The surface covered by this nanobody was a patch of helices and adjoining loops on a HEAT repeat domain-containing protein from Thomasclavelia, where hydrophobic side chains lay beside polar and charged ones. All structures and binding outcomes described here were computed, and none was measured in an assay.

Target sequence: MKTDTETLRKRGFLTNTEAEPYFLYSKEELLELLKDKTAVNRTAALFILRSFVDINELDEILLRMLVKEKALYTKLEICDILTTGNELTIKRMIPYMGTIRGNQHRTIPEKVSKKKSYPLPRDIIARTMAKMNPDYFSTILEIINYPEDKVVAEAIDAIGWMVFYHQELATAKNYQTVIQSFERYHDNELMKWKLIICLSSFNQSEAFLKQLDFQNPVVQAEIERSLSLINKRKSKVVY

Starting nanobody: EVQLVESGGGVVQPGGSLRLSCVASRIIFSRNSMAWYRQTPGNQRDWLATIFDGGLTRYADSVKGRFTVSRDNAKNTVYLQMNSLRPEDTALYYCRDTYKNYWGQGTLVTVSS

Predicted complex (target, then binder):
Amino acid sequence: MKTDTETLRKRGFLTNTEAEPYFLYSKEELLELLKDKTAVNRTAALFILRSFVDINELDEILLRMLVKEKALYTKLEICDILTTGNELTIKRMIPYMGTIRGNQHRTIPEKVSKKKSYPLPRDIIARTMAKMNPDYFSTILEIINYPEDKVVAEAIDAIGWMVFYHQELATAKNYQTVIQSFERYHDNELMKWKLIICLSSFNQSEAFLKQLDFQNPVVQAEIERSLSLINKRKSKVVY
Amino acid sequence: EVQLVESGGGVVQPGGSLRLSCVASRIIFSRNSMAWYRQTPGNQRDWLATIFDGGLTRYADSVKGRFTVSRDNAKNTVYLQMNSLRPEDTALYYCRDTYKNYWGQGTLVTVSS
């Protein structure tokens, strides 16, 4: 089904030529254009600014903008820019984890995912972190030790995603950091559910997962899914 | 993944010209921009010029009028034509895919008499 041009423009979808009127704008004028009432103009400003402004100058501006941004394609542009960030960008993202929109898991879902892949983080900041350069993984992993549970909850999703698709990160040391979080949250079934998913990224977790027993059938099914993902990954190794 | 390879650096006298090339290993898809940066020891990389998929360009004030960025999409290549070179243009020059944040390894330009 084809979405019409007016709907795409309301959602901030930028065509290649629509940025051209703003190429003569100064950096300051482009930064002001980020506040424009028209979503396509905000996306145009992002498209131009990302090409010449340093990420550490933009990242805090973009994070503040993201809190209020409702246009789909404008949000996607902001997040895509943020994925190009560094350790400082990650540290600046931490206060926003779990705070933007309300789509995060606040309770265990009614159904286990049927996907044979790692679930994409629901939190927009965690999703962005998951897609960043894995060279920054140690900075992302440290978030699991933060005091704020809502921050840790979203960080677990990003950590699991990144390790799942970058298995060189599934070291014994990194596994130990993740498994210690399971003990921290022994009284928190939601956090244990998220950690069970994250542990699917670590082959080392197989014996631990097999020993878990939960009365909640969704959590129990998630254990089985995590074990299935581990076994699938092991069966793909060819010598 | 995209691999970017710069070439064309070398030694040139003040007032001279040099043309840098940046070849991408795979087709660079639409809605992207390619940029040139330079770096002197102990300093951050300085942005110089950007060219968008459609051919529009922007330049840093320090090189405007002296440097020209262009692209040949059929060859997956971006160029930096540098004219009226000065000793302060001496640097390691990088190309970057600003959308996917790929960087090249750099090519050295030395401007000295």
């Amino acid at each position: 089904m084809k979405t019409d041009t007016e709907t795409l423009r309301k959602r901030g979808f930028l065509t290649n030529t629509e940025a051209e009127p703003y190429f003569l704008y100064s950096k300051e004028e482009l930064l002001e254009l980020l506040k424009d009432k028209t979503a396509v103009n905000r996306t145009a400003a992002l498209f131009i600014l990302r090409s010449f402004v340093d990420i550490n100058e933009l990242d805090e501006i973009l994070l503040r903008m993201l809190v209020k941004e409702k246009a789909l394609y404008t949000k996607l542009e902001i997040c895509d820019i943020l994925t190009t960030g560094n350790e400082l960008t990650i540290k600046r993202m931490i206060p926003y984890m779990g705070t933007i929109r309300g789509n995060q898991h606040r309770t265990i879902p009614e159904k286990v995912s049927k996907k044979k892949s790692y679930p994409l983080p629901r939190d927009i900041i965690a999703r962005t972190m998951a897609k960043m350069n894995p060279d920054y993984f140690s900075t992302i992993l440290e978030i699991i030790n933060y005091p704020e549970d809502k921050v840790v909850a979203e960080a677990i999703d990003a950590i699991g995603w990144m390790v799942f698709y970058h298995q060189e990160l599934a070291t014994a040391k990194n596994y130990q950091t993740v498994i210690q979080s399971f003990e921290r949250y022994h009284d928190n079934e939601l956090m244990k559910w998220k950690l069970i998913i994250c542990l699917s990224s670590f082959n080392q977790s197989e014996a631990f997962l097999k020993q878990l027993d939960f009365q909640n059938p969704v959590v129990q099914a998630e254990i089985e899914r995590s074990l299935s993902l581990i076994n699938k990954r092991k069966s793909k190794v060819v010598y | 993944e995209v691999q970017l390879v710069e070439s064309g650096g070398g030694v040139v006298q003040p007032g001279g010209s040099l043309r840098l090339s940046c070849v991408a290993s795979r087709i660079i898809f639409s809605r992207n921009s390619m940029a040139w940066y330079r770096q002197t020891p102990g300093n951050q990389r300085d942005w110089l010029a950007t060219i968008f998929d459609g051919g529009l360009t922007r330049y840093a004030d320090s090189v405007k009028g002296r440097f020209t960025v262009s692209r040949d999409n059929a060859k997956n290549t971006v160029y930096l034509q540098m004219n009226s070179l000065r000793p302060e243009d001496t640097a390691l020059y990088y190309c970057r895919d600003t959308y996917k944040n790929y960087w090249g390894q750099g090519t050295l330009v030395t401007v000295s008499s």

Residues were numbered sequentially along each chain, without an antibody numbering scheme. Each variant was built on the working design, the best one up to that point, and compared with it.

The first variant changed T to A at position 50 and T to D at position 57, both in CDR2. T50 had packed against target S51 and hydrogen-bonded to its backbone, while T57 had no steady contact. This variant was predicted to be much the weaker binder. A50 only grazed S51, and D57 stayed clear of the target. The missing hydroxyl was the likelier cause, though the mutations were not separated.

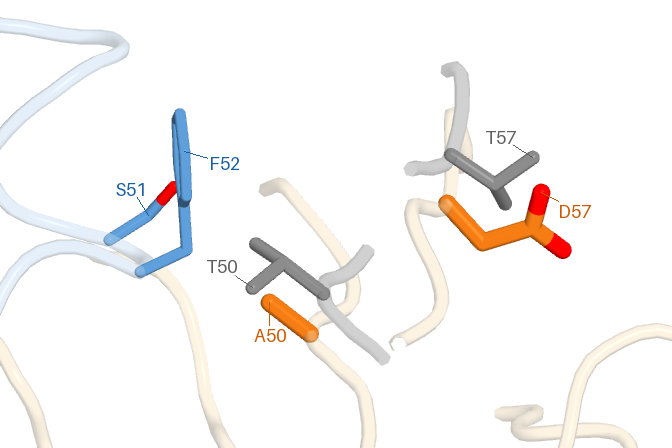
T to A at position 50 and T to D at position 57 near target S51 and F52, with old side chains gray, new ones orange and target residues blue. Throughout, dashed lines are the polar contacts of just the one model drawn; only those that persist from model to model count as bonds in the text.

Next came N to R at position 32 in CDR1 and R to G at position 58 in CDR2. N32 had only brushed target F47, whereas R58 had hydrogen-bonded to the backbone of target F23 and Y25 and rested on target F52. Predicted binding suffered badly. No reliable bound arrangement emerged, plausibly because glycine had no side chain to reach that loop.

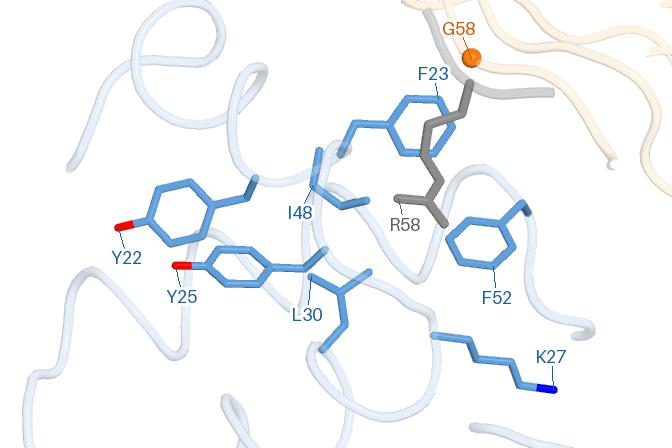
R to G at position 58, with target F23, Y25, I48 and F52.

Another variant combined T to Y at position 50, the contact with target S51, and Y to W at position 99 in CDR3. Y99 had lain against target F47, R50 and E77, hydrogen-bonding to E77 and, through its backbone, to R50. The pair was modelled as a far worse binder than the working design. The complex was too uncertain to interpret, but the larger side chains may have crowded the interface.

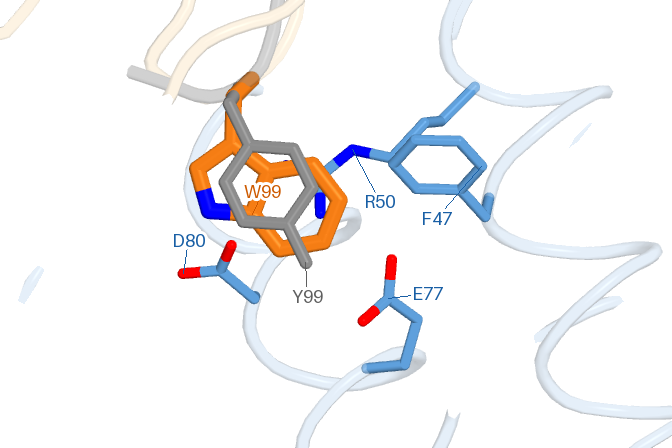
Y to W at position 99, laid onto the earlier design's pose, with target F47, R50, E77 and D80.

Y to W at position 99 was then tried alone, replacing the same tyrosine contacts. Its computed association with the target was disfavored. W99 kept only the backbone hydrogen bond to target R50, suggesting that the indole fitted poorly. The milder loss implied that tyrosine at position 50 had added to the previous penalty.

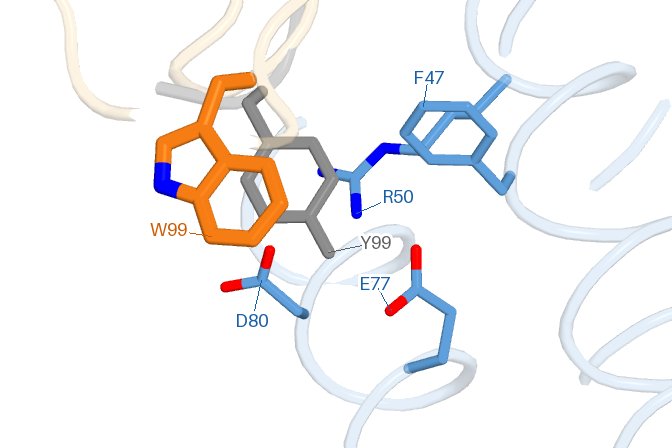
Y to W at position 99, with target F47, R50, E77 and D80.

R to S at position 58 and Y to S at position 99 replaced the side chains that had reached the target's F23 to Y25 loop and its R50 region, respectively. The prediction was sharply reduced binding. The nanobody found no convincing placement. Serine was probably too short to bridge to the loop, although either mutation could have contributed.

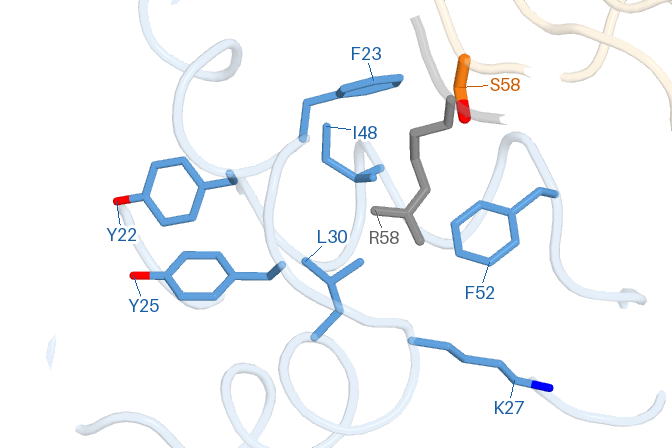
R to S at position 58, with target F23, Y25, I48 and F52.

L to K at position 56 in CDR2 was paired with R to L at position 96 in CDR3. L56 had packed against target E20 and F23, and R96 had lightly touched target R50 and T84. Against the working design, this was probably a much weaker binder. With no dependable model of the complex, the contacts could not explain the loss.

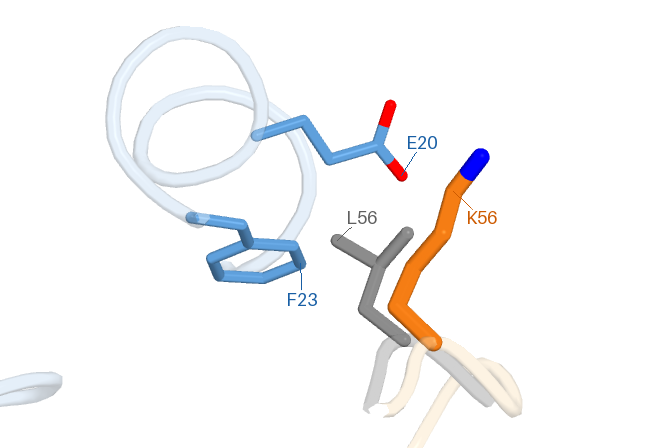
L to K at position 56, with target E20 and F23.

R to E at position 58 reversed the charge of the residue that had bonded to the backbone of target F23 and Y25. Modelled binding fell steeply, and no credible complex formed. This single mutation showed that the position mattered. Arginine can donate hydrogen bonds to backbone carbonyls and a carboxylate cannot, which likely accounted for the loss.

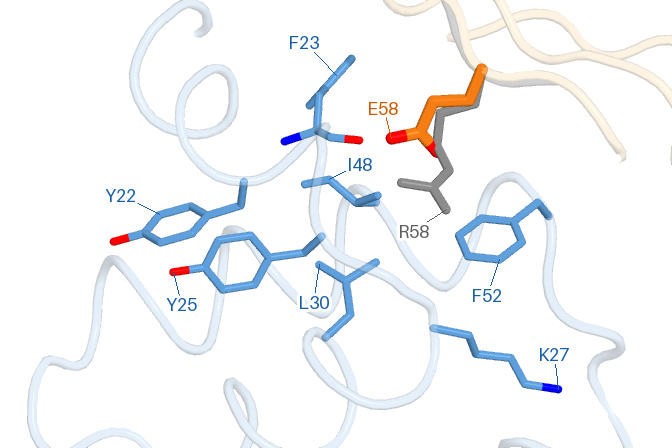
R to E at position 58, laid onto the earlier design's pose, with target F23, Y25, I48 and F52.

Two conservative CDR2 mutations followed, F to Y at position 52 and R to K at position 58. Binder F52 had nestled against target F23, F47, I48 and S51, and R58 had held the target's loop. The variant was predicted to be a worse binder. K58 kept the backbone bonds and packed against target F23 and F52, but Y52 lost I48 and S51. The added hydroxyl may have suited this largely hydrophobic site poorly.

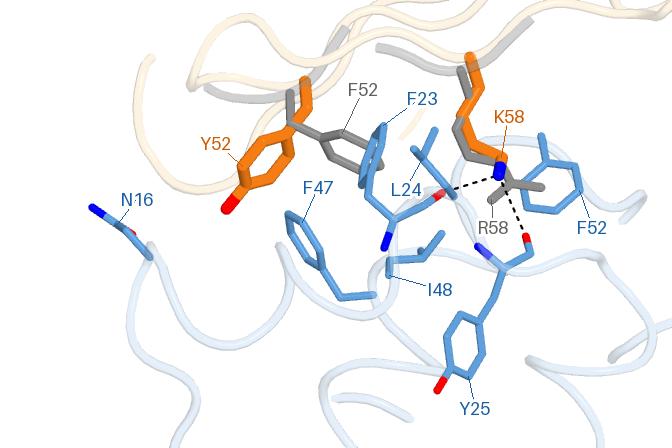
F to Y at position 52 and R to K at position 58, with target F23, Y25, F47, I48 and F52.

L to P at position 56 replaced the leucine lying on target E20 and F23. Its predicted association was about on par with the working design, which was retained. P56 touched F23 alone, so the E20 contact seemed dispensable.

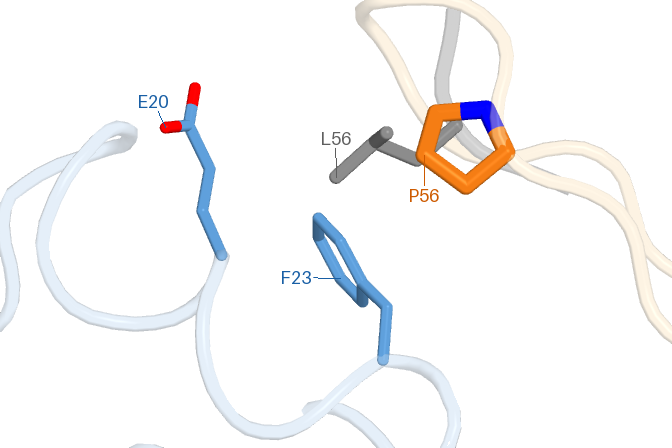
L to P at position 56, with target E20 and F23.

Also in CDR2, D to P at position 53 came with L to G at position 56. D53 had just skimmed target N16, while L56 had covered target E20 and F23. The pair was predicted to enhance binding and became the working design. P53 packed against target F47, and G56 scarcely reached F23. Elsewhere, binder R31 lost its salt bridge to target E77, and binder F52 lost contact with target S51. A nonpolar ring beside F47 may have outweighed these losses, or proline and glycine may have favored a better turn, but neither mutation was tested alone.

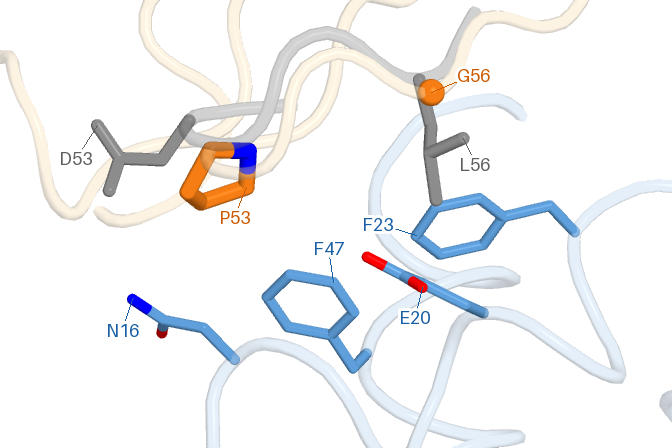
D to P at position 53 and L to G at position 56, with target N16, E20, F23 and F47.

On this background, R to K at position 58 was tried by itself, replacing the arginine on target F23, Y25 and F52. It was probably the stronger binder and was carried forward. K58 kept those contacts and added packing against target I48, while binder T50 gained a further hydrogen bond to target S51. The slimmer lysine may have fitted more closely. This also pointed to Y52 as the liability in the earlier pairing, although the background differed.

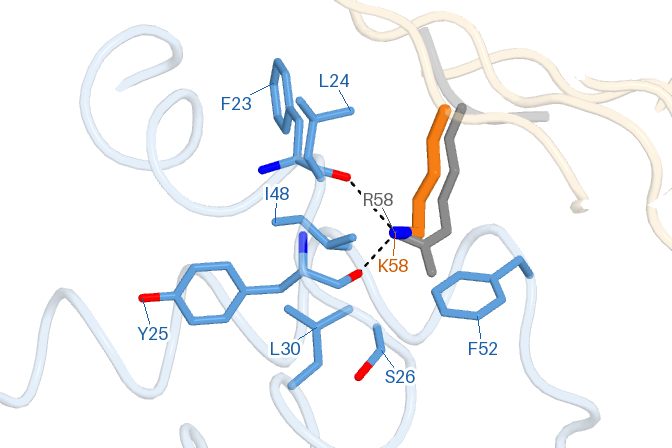
R to K at position 58, with target F23, Y25, I48 and F52.

T to L at position 50 and F to D at position 52 altered the hydrogen-bonding partner of target S51 and the ring lying on target F23, F47 and I48. Computed binding suffered severely, and the nanobody had no well-defined position. Removing a hydroxyl and placing a charge against hydrophobic residues were both plausible causes.

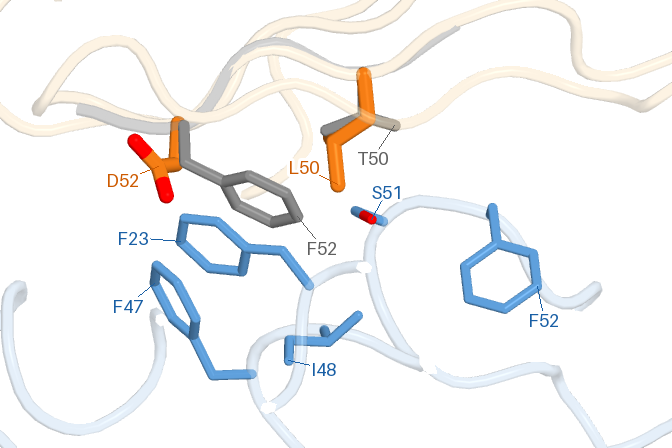
T to L at position 50 and F to D at position 52, laid onto the earlier design's pose, with target F23, F47, I48, S51 and F52.

In CDR3, T to V at position 98 accompanied Y to E at position 99. T98 had packed against target S51, and Y99 by then lay on target D80 while keeping its backbone bond to target R50. This variant was modelled as the better binder and became the working design. V98 packed against R50 and S51, and E99 against R50, although R50 lost its hydrogen bonds with binder positions 96 and 99. Added nonpolar contact or an acid near the arginine may have helped, but no salt bridge appeared and the credit could not be divided.

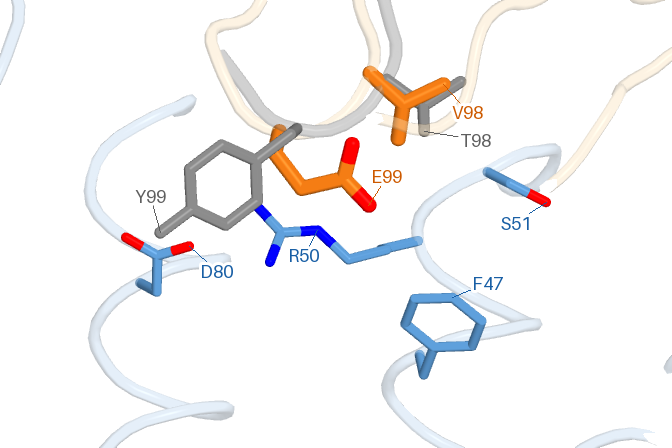
T to V at position 98 and Y to E at position 99, with target F47, R50, S51 and D80.

T to N at position 50 replaced the threonine that packed against target S51 and bonded to its backbone and side chain. The association was predicted to be disfavored. N50 kept the packing and the side-chain bond but lost the backbone bond, perhaps because the longer amide could not match a hydroxyl's geometry.

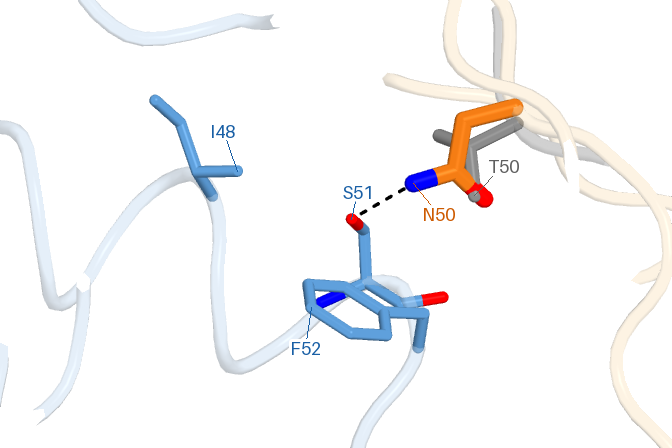
T to N at position 50, with target I48, S51 and F52.

T to S at position 50 trimmed a methyl group from that same partner of target S51. Predicted binding was essentially unchanged, and threonine stayed. S50 kept the hydrogen bonds without the packing, suggesting that the hydroxyl mattered more than the methyl.

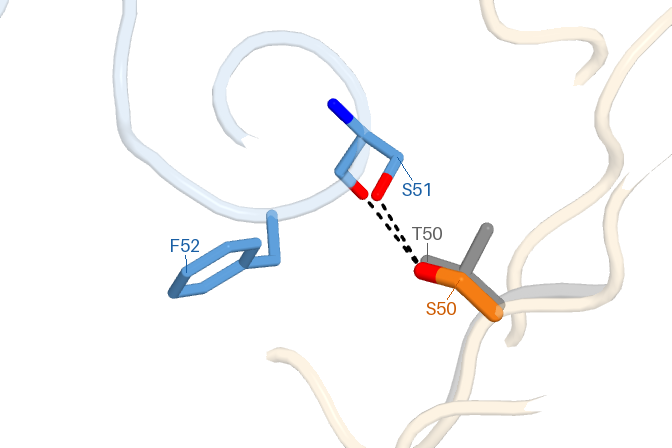
T to S at position 50, with target S51 and F52.

The best design overall carried P53, G56, K58, V98 and E99. It was predicted to bind far better than the starting nanobody, with a confidently modelled interface.

Final sequence: EVQLVESGGGVVQPGGSLRLSCVASRIIFSRNSMAWYRQTPGNQRDWLATIFPGGGTKYADSVKGRFTVSRDNAKNTVYLQMNSLRPEDTALYYCRDVEKNYWGQGTLVTVSS

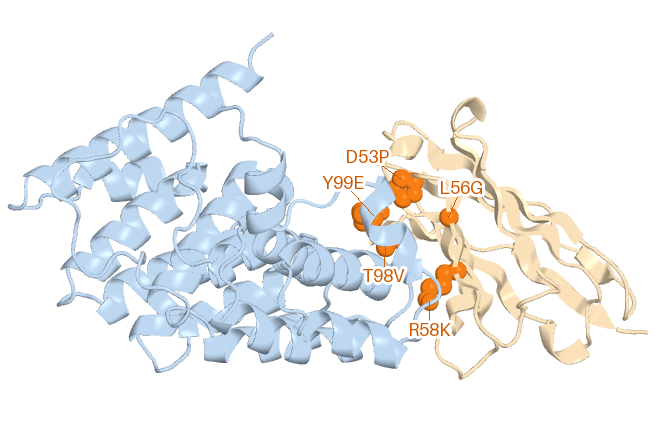
The whole final complex, with the target pale blue, the binder pale orange and side chains that differ from the start as orange spheres.

The predictions favored a small hydroxyl-bearing residue at binder position 50 for target S51, phenylalanine at 52 against target F23, F47 and I48, and a long, positively charged donor at 58, preferably lysine, for the backbone of target F23 and Y25. Two pairs were favored as units: proline at 53 on target F47 with glycine at 56, and valine at 98 with glutamate at 99 beside target R50. Binder W47 on target F52 and binder N101 on target T84 completed the interface but were never varied. The predictions argued against an acid at 58, asparagine at 50 and tryptophan at 99. Less certainly, because the evidence came from paired mutations, they also disfavored short side chains at 58, bulky or nonpolar ones at 50, and added polarity at 52.